Q: What is the target?

A: It is a DUF4440 domain-containing protein from the fungal order Hypocreales, and the sequence may cover just one domain.

Q: The target sequence is: MGEPKKGTILARNKEGTLEASALLWRALTSDKPETFRKYVTKDAVLAEPDRRVYSPKTEPTLDEYIEDDYEPWTAYKIHGEPEFVEIDMMASALTYRVTAWKLKGGEMVATEGWCSSVFRQGPGGDWRCCCHHMAKI

The starting design, a helical minibinder, is: MSEYRELLEIVMEIMRDPEFNEDELERKIRQVVKNNPIEEVEEFLRSWIKAMRKAAGDSGDDDLDEDIEFLEEAYDIVERLREERDR

Predicted starting complex, target first:
Amino acid sequence: MGEPKKGTILARNKEGTLEASALLWRALTSDKPETFRKYVTKDAVLAEPDRRVYSPKTEPTLDEYIEDDYEPWTAYKIHGEPEFVEIDMMASALTYRVTAWKLKGGEMVATEGWCSSVFRQGPGGDWRCCCHHMAKI
Amino acid sequence: MSEYRELLEIVMEIMRDPEFNEDELERKIRQVVKNNPIEEVEEFLRSWIKAMRKAAGDSGDDDLDEDIEFLEEAYDIVERLREERDR
Repeated sequence: MGEPKKGTILARNKEGTLEASALLWRALTSDKPETFRKYVTKDAVLAEPDRRVYSPKTEPTLDEYIEDDYEPWTAYKIHGEPEFVEIDMMASALTYRVTAWKLKGGEMVATEGWCSSVFRQGPGGDWRCCCHHMAKI
Repeated sequence: MSEYRELLEIVMEIMRDPEFNEDELERKIRQVVKNNPIEEVEEFLRSWIKAMRKAAGDSGDDDLDEDIEFLEEAYDIVERLREERDR
């Protein structure tokens, strides 16, 4: 049992989506805005656990937020297997539970939440996040 | 960025890779202790283990148990290295 049973295109899209989710979280844990821009689309929407939403249309914009005000997560743990949804051949979503920590005043402070992350496949076959919502439990 | 960036990257690598072995952990911890005051590394690990135990208790499941065990192993290595220094 070392091979996928079926749907090589679907299996590849799920694998690409899971890889893009890992790269999204590399961006969310990075203090470098260029890492975020590499793995998240320019038109993305980010909904934070404090109920603030950032996009190209908000004030501050997502770009401004990531550049000026974003406080990266220090660490995270995704619990179990993310639930995969194929939206179409070039769009997908993952839903999963996460625990994430921020270092605040020398103390690791946990936030537990449900995440939904939406991905689009680009012309080169790469998947990037276009919507990420972390809802605090 | 915190002086503990190396340690954070090592611990995140462990949390993502359950096949990470103890010999490699010790090698990387020795690197961290070379570049950082050992007492501060020890304090940081203790603080994070406490935070992870609290999160595990609040969630009511054991998803973090293996990660806590790896962090506790890292702490034990640092404590041993500090004791070796103090002899």

Where does it sit?

A: It lies across strands of the target, against T74, A75, Y76, K77, H79, R97, W101 and M108, a mix of nonpolar surface and basic side chains. All the structures and binding effects here come from calculation rather than experiment.

Q: With that as the working design, what do the binder changes D61E and L64E do? D61, in a loop, forms a salt bridge with target R97, and L64, in helix 4, packs against target K77, H79 and W101.

A: The mutant is predicted to bind much worse, and no reliable pose emerges. Burying a charge in place of leucine is a plausible cause, though the two changes can't be separated.

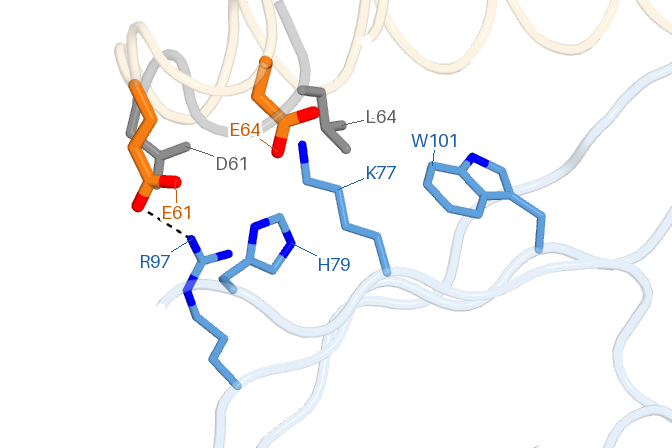
D61E and L64E near K77, H79, R97 and W101, with old side chains gray, new ones orange and target residues blue, as in every close-up. These views use one predicted model apiece and draw its polar contacts as dashes; the discussion ignores those that don't recur across predictions.

Q: What about A55L in helix 3, where alanine only grazes target T99, W101 and A110?

A: It is predicted to be tolerated, with no real gain, so A55 stays. Leucine packs against target W101, A110 and E112, and binder F44 reaches target L103 and M108. But binder L64 loses target W101, so the gains and the loss may cancel.

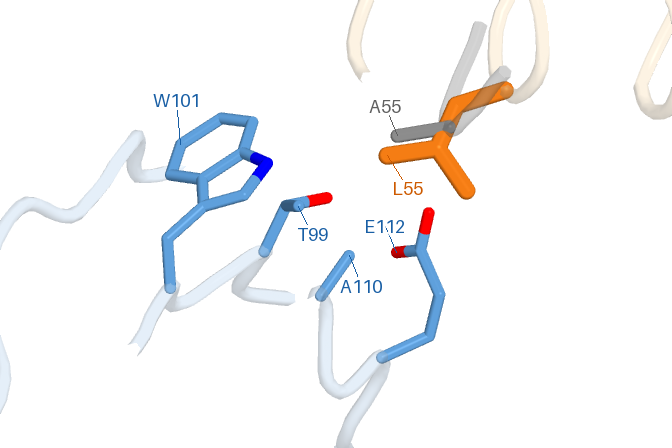
A55L beside target T99, W101, A110 and E112.

Q: A51, also in helix 3, rests on target M108. How does A51G fare?

A: This change is predicted to be damaging, and the pose becomes uncertain. Glycine removes the contacting methyl group and tends to loosen helices, and either could matter.

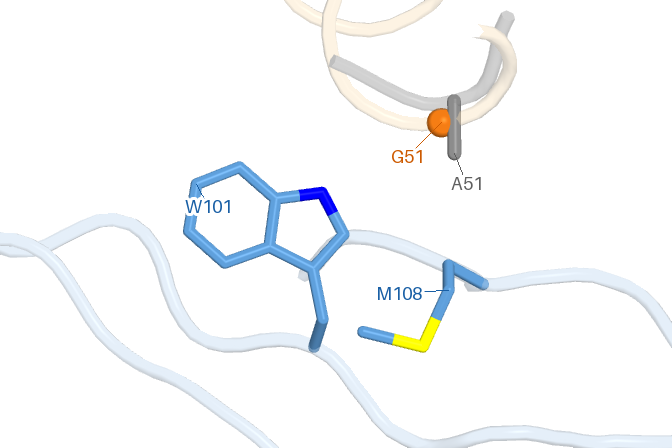
A51G with target W101 and M108.

Q: And M12R with L64A? M12, in helix 1, lies against target A75 and Y76, and L64 against target K77, H79 and W101.

A: The pair is predicted to bind worse, without a dependable pose. One nonpolar contact becomes charged and the other shrinks, so either may be responsible.

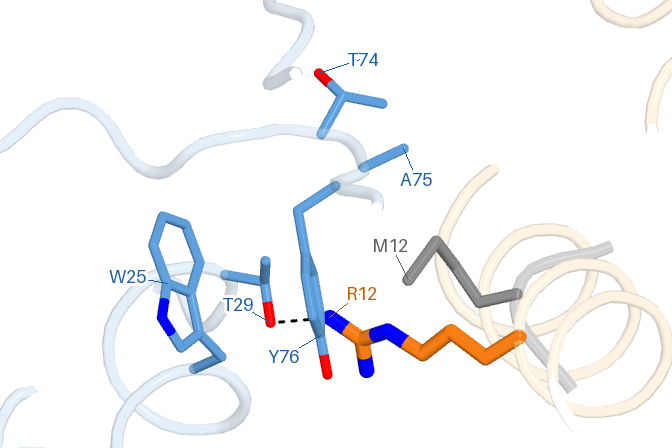
M12R near target T74, A75 and Y76.

Q: What if L64N alone replaces that leucine on target K77, H79 and W101?

A: Binding is predicted to be much worse, and the binder can't be placed with confidence. Asparagine is near leucine's size but polar, which suggests this spot needs a substantial nonpolar surface.

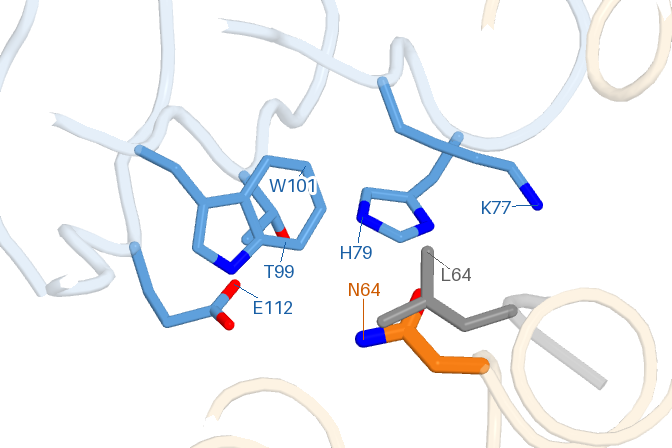
L64N among target K77, H79, T99 and W101.

Q: L8, in helix 1, packs against target T74. What does L8Y do?

A: The mutant is predicted to bind worse and has no reliable pose. Tyrosine's rigid ring may fit poorly where leucine sits.

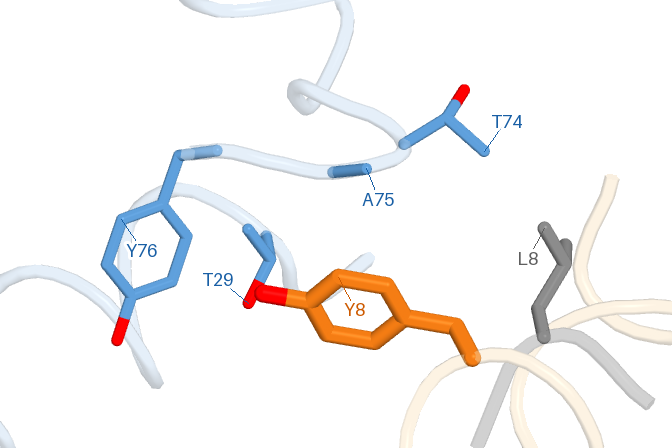
L8Y near target T29, T74, A75 and Y76.

Q: Suppose L8Y comes with L64I, altering both the contact with target T74 and those with target K77, H79 and W101?

A: Together they are predicted to be very damaging, again with an uncertain pose. The drop exceeds that for L8Y alone, so shape probably matters at 64: isoleucine is as greasy as leucine but branches nearer the backbone.

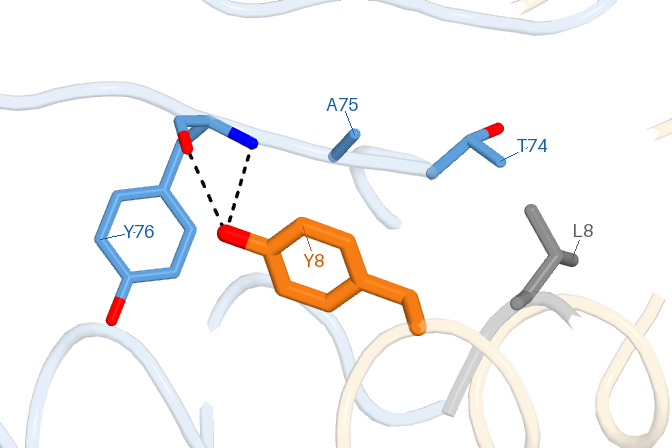
L8Y, from the mutant with L64I, beside target T74, A75 and Y76.

Q: How about S59M with L64F? S59, in helix 3, just brushes target R97 and E112, while L64 lies on target K77, H79 and W101.

A: This mutant is predicted to bind much better and becomes the working design. M59 packs against target E112, and F64 keeps leucine's partners and adds target T99, although binder R5 loses its salt bridge to target D31. The larger side chains probably fill the interface more completely, but neither can take the credit alone.

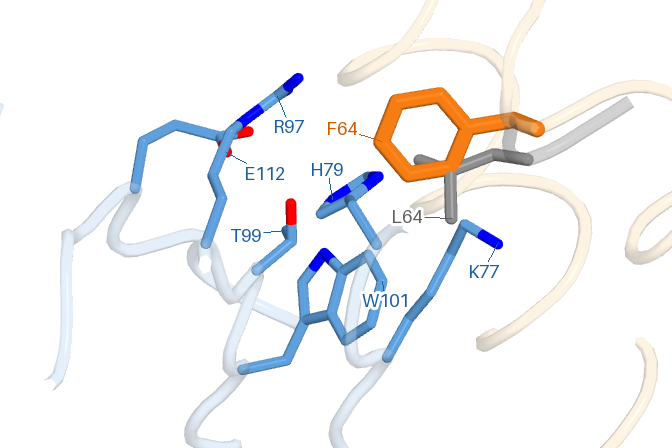
L64F among target K77, H79, T99 and W101.

Q: In that design, W48 in helix 3 covers target A75, W101 and M108. What happens with W48F?

A: It is predicted to be damaging. Phenylalanine keeps target A75 and W101 but loses M108, so tryptophan's larger ring system seems necessary to span the patch.

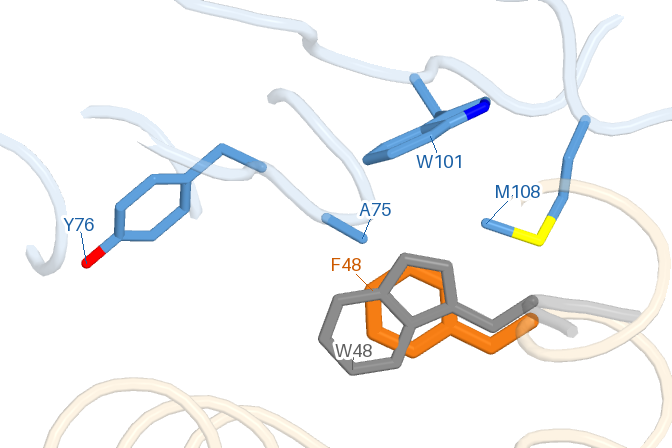
W48F with target A75, W101 and M108.

Q: F44, in the same helix, has no lasting contact with the target. What about F44M?

A: The mutant is predicted to bind much worse. Methionine only skims target L103, and the contacts don't explain the drop. The phenylalanine might support the binder's own fold.

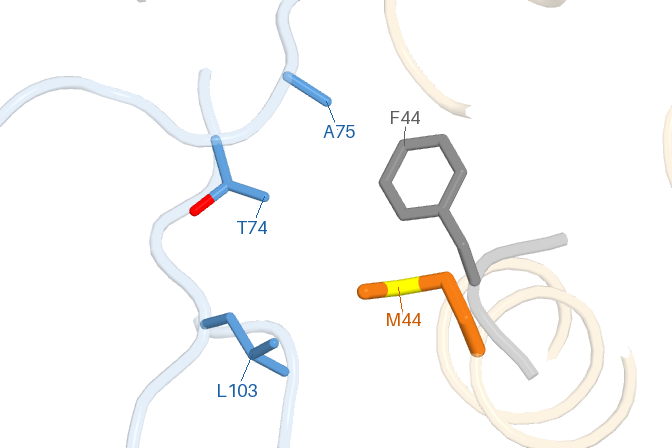
F44M near target T74, A75 and L103.

Q: And Y4F with D63S? Y4, in helix 1, makes no steady target contact, and D63, in a loop, hydrogen-bonds to target H79.

A: The combination is predicted to be very damaging. F4 stays out of contact, S63 keeps the bond to target H79 and adds a backbone hydrogen bond with target K77, and binder W48 loses target W101. That lost packing, or the missing negative charge near target R97, could be the cause, but neither change is isolated.

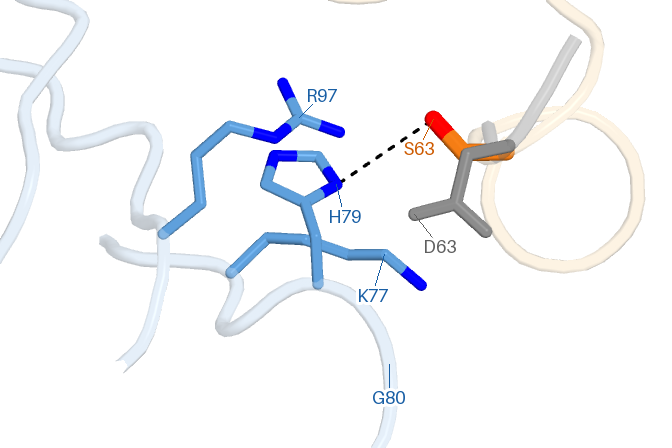
D63S beside target K77, H79 and R97.

Q: M59 packs against target E112. What does M59Q do?

A: The change is predicted to be tolerated, with binding about level, so M59 stays. Glutamine still packs on target E112 and hydrogen-bonds to target R97 and T99, while binder E9 and S47 pick up target R26 and M108 respectively. Reach may matter more here than a nonpolar tip.

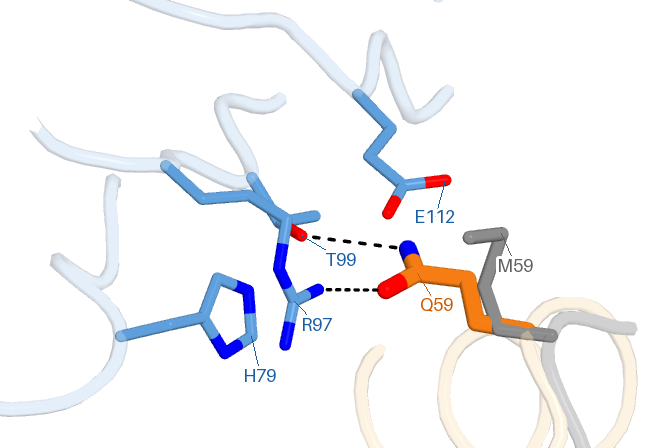
M59Q with target R97, T99 and E112.

Q: What about F64Y, where the ring sits against target K77, H79, T99 and W101?

A: It is predicted to bind about as well, and F64 is kept. Tyrosine loses target W101 but retains the other packing and hydrogen-bonds to target R97, T99 and E112. Binder E9 also meets target R26. The hydroxyl is probably acceptable because it finds partners while the ring still fills the space.

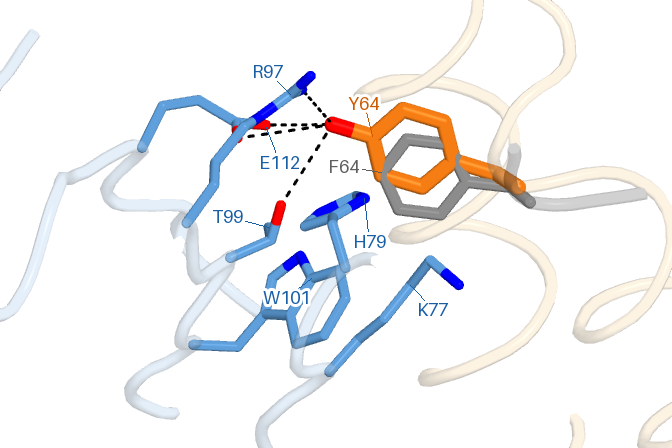
F64Y among target K77, H79, R97, T99, W101 and E112.

Q: How do F44K and D63H fare together? F44 has no steady target partner, and D63 hydrogen-bonds to target H79.

A: Much worse binding is predicted, with no trustworthy pose. Both positions also feature in earlier damaging mutants, but their shares here are unknown.

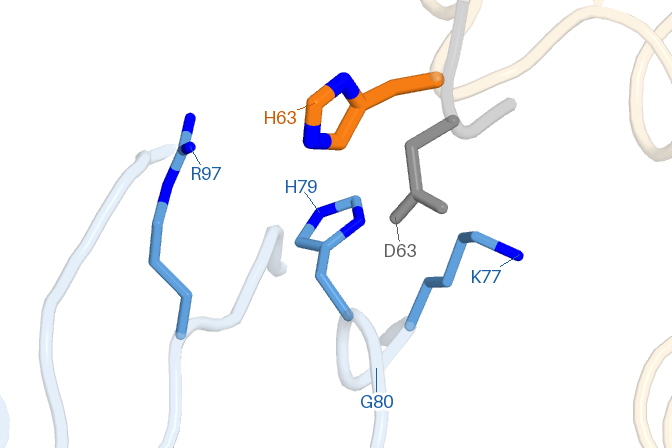
D63H near target K77, H79 and R97.

Q: And E9Y with A51I? E9, in helix 1, has no persistent target contact, and A51 rests on target M108.

A: This mutant is predicted to bind worse. Y9 grazes target R26, I51 packs against target W101 and M108, and the pose shifts. Isoleucine's bulk may push the binder out of position, though tyrosine could contribute.

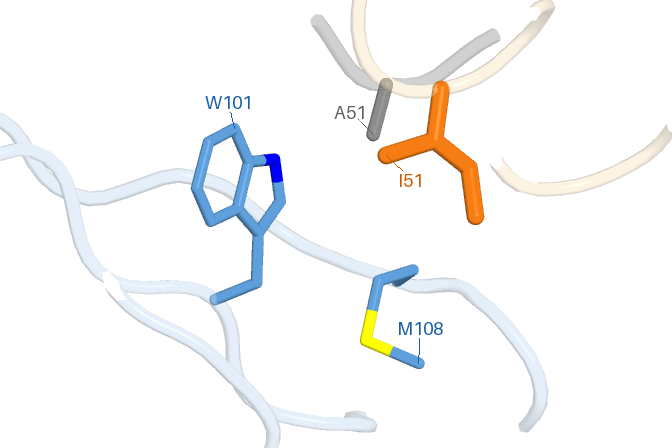
A51I against target W101 and M108.

Q: What about M12V with F64V? M12 now packs against target Y76, and F64 against target K77, H79, T99 and W101.

A: The pair is predicted to be very damaging and gives no clear pose. Valine is nonpolar but short, and may fail to reach the target at either position.

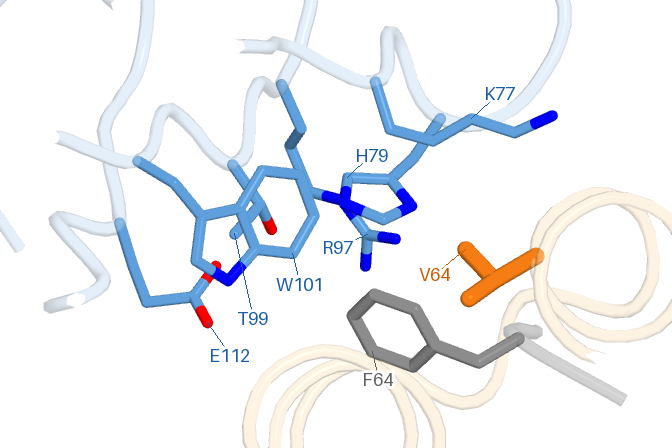
F64V among target K77, H79, T99 and W101.

Q: M1, at the binder's N-terminus, has no regular target contact. What does M1F do?

A: It is predicted to bind worse. Yet F1 packs against target P72, binder F44 meets target M108, and binder S47 hydrogen-bonds to the backbone of target G106. These added contacts leave the decline unexplained.

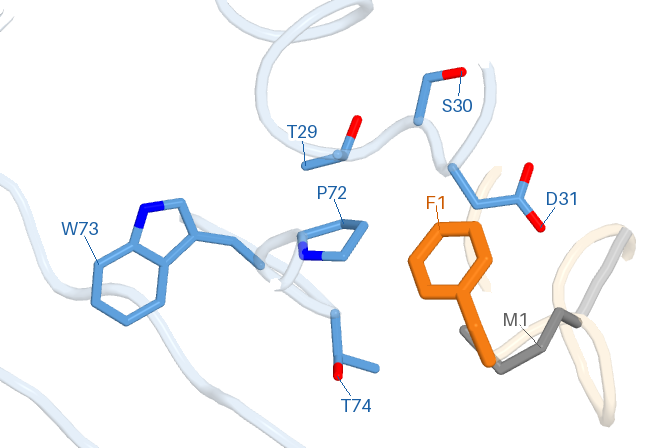
M1F near target P72, W73 and T74.

Q: Suppose M12V is paired with F64Q, replacing the methionine on target Y76 and the ring on target K77, H79, T99 and W101?

A: The mutant is predicted to bind much worse, with its placement uncertain. A polar amide at 64 recalls L64N, but M12V is shared with the valine pair and could contribute to both losses.

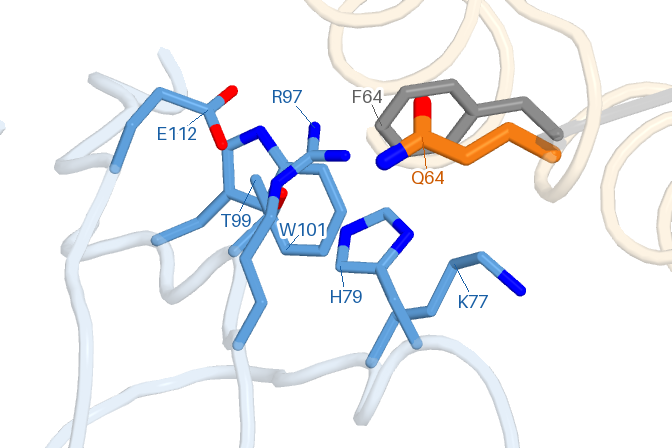
F64Q, laid onto the working design's pose, with target K77, H79, T99 and W101.

Q: R16, in helix 1, holds no steady contact with the target. What about R16V?

A: This change is predicted to be advantageous and joins the working design. Valine packs against target Y76, probably extending the nonpolar face that binder M12 begins a turn earlier. It also removes a positive charge near target K77, which may help.

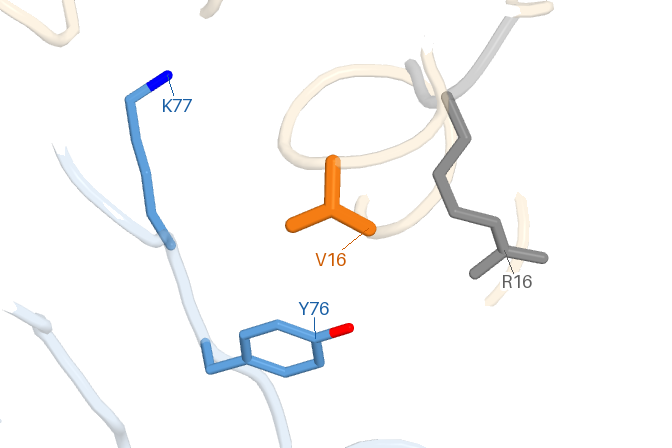
R16V beside target Y76 and K77, with the R16 binder laid onto the mutant's pose.

Q: Which design is best overall?

A: The one carrying R16V, S59M and L64F, which has a confidently modelled interface and is predicted to bind much better than the start.

Its sequence is: MSEYRELLEIVMEIMVDPEFNEDELERKIRQVVKNNPIEEVEEFLRSWIKAMRKAAGDMGDDDFDEDIEFLEEAYDIVERLREERDR

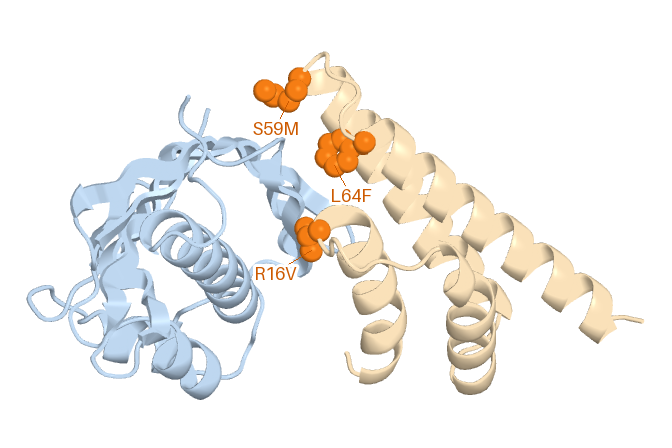
The final complex, with the target pale blue, the binder pale orange and side chains that differ from the start as orange spheres.

Q: So what does this target want from a binder?

A: The predictions favor an aromatic ring at binder position 64, phenylalanine or tyrosine, against target K77, H79 and T99, together with a long side chain at 59, methionine or glutamine, reaching target E112. They favor tryptophan at 48, spanning target A75, W101 and M108, and a nonpolar helix 1 face of L8, M12, M15 and V16 along target T74 to K77. In the final model, binder D61 and D63 pair with target R97 and binder D67 with target K77, though no single change tests these acids.

They also favor keeping A51 and F44, and avoiding small polar or beta-branched residues at 64, tyrosine at 8 and a smaller ring at 48. Extra contacts alone, as at positions 1 and 55, need not improve predicted binding.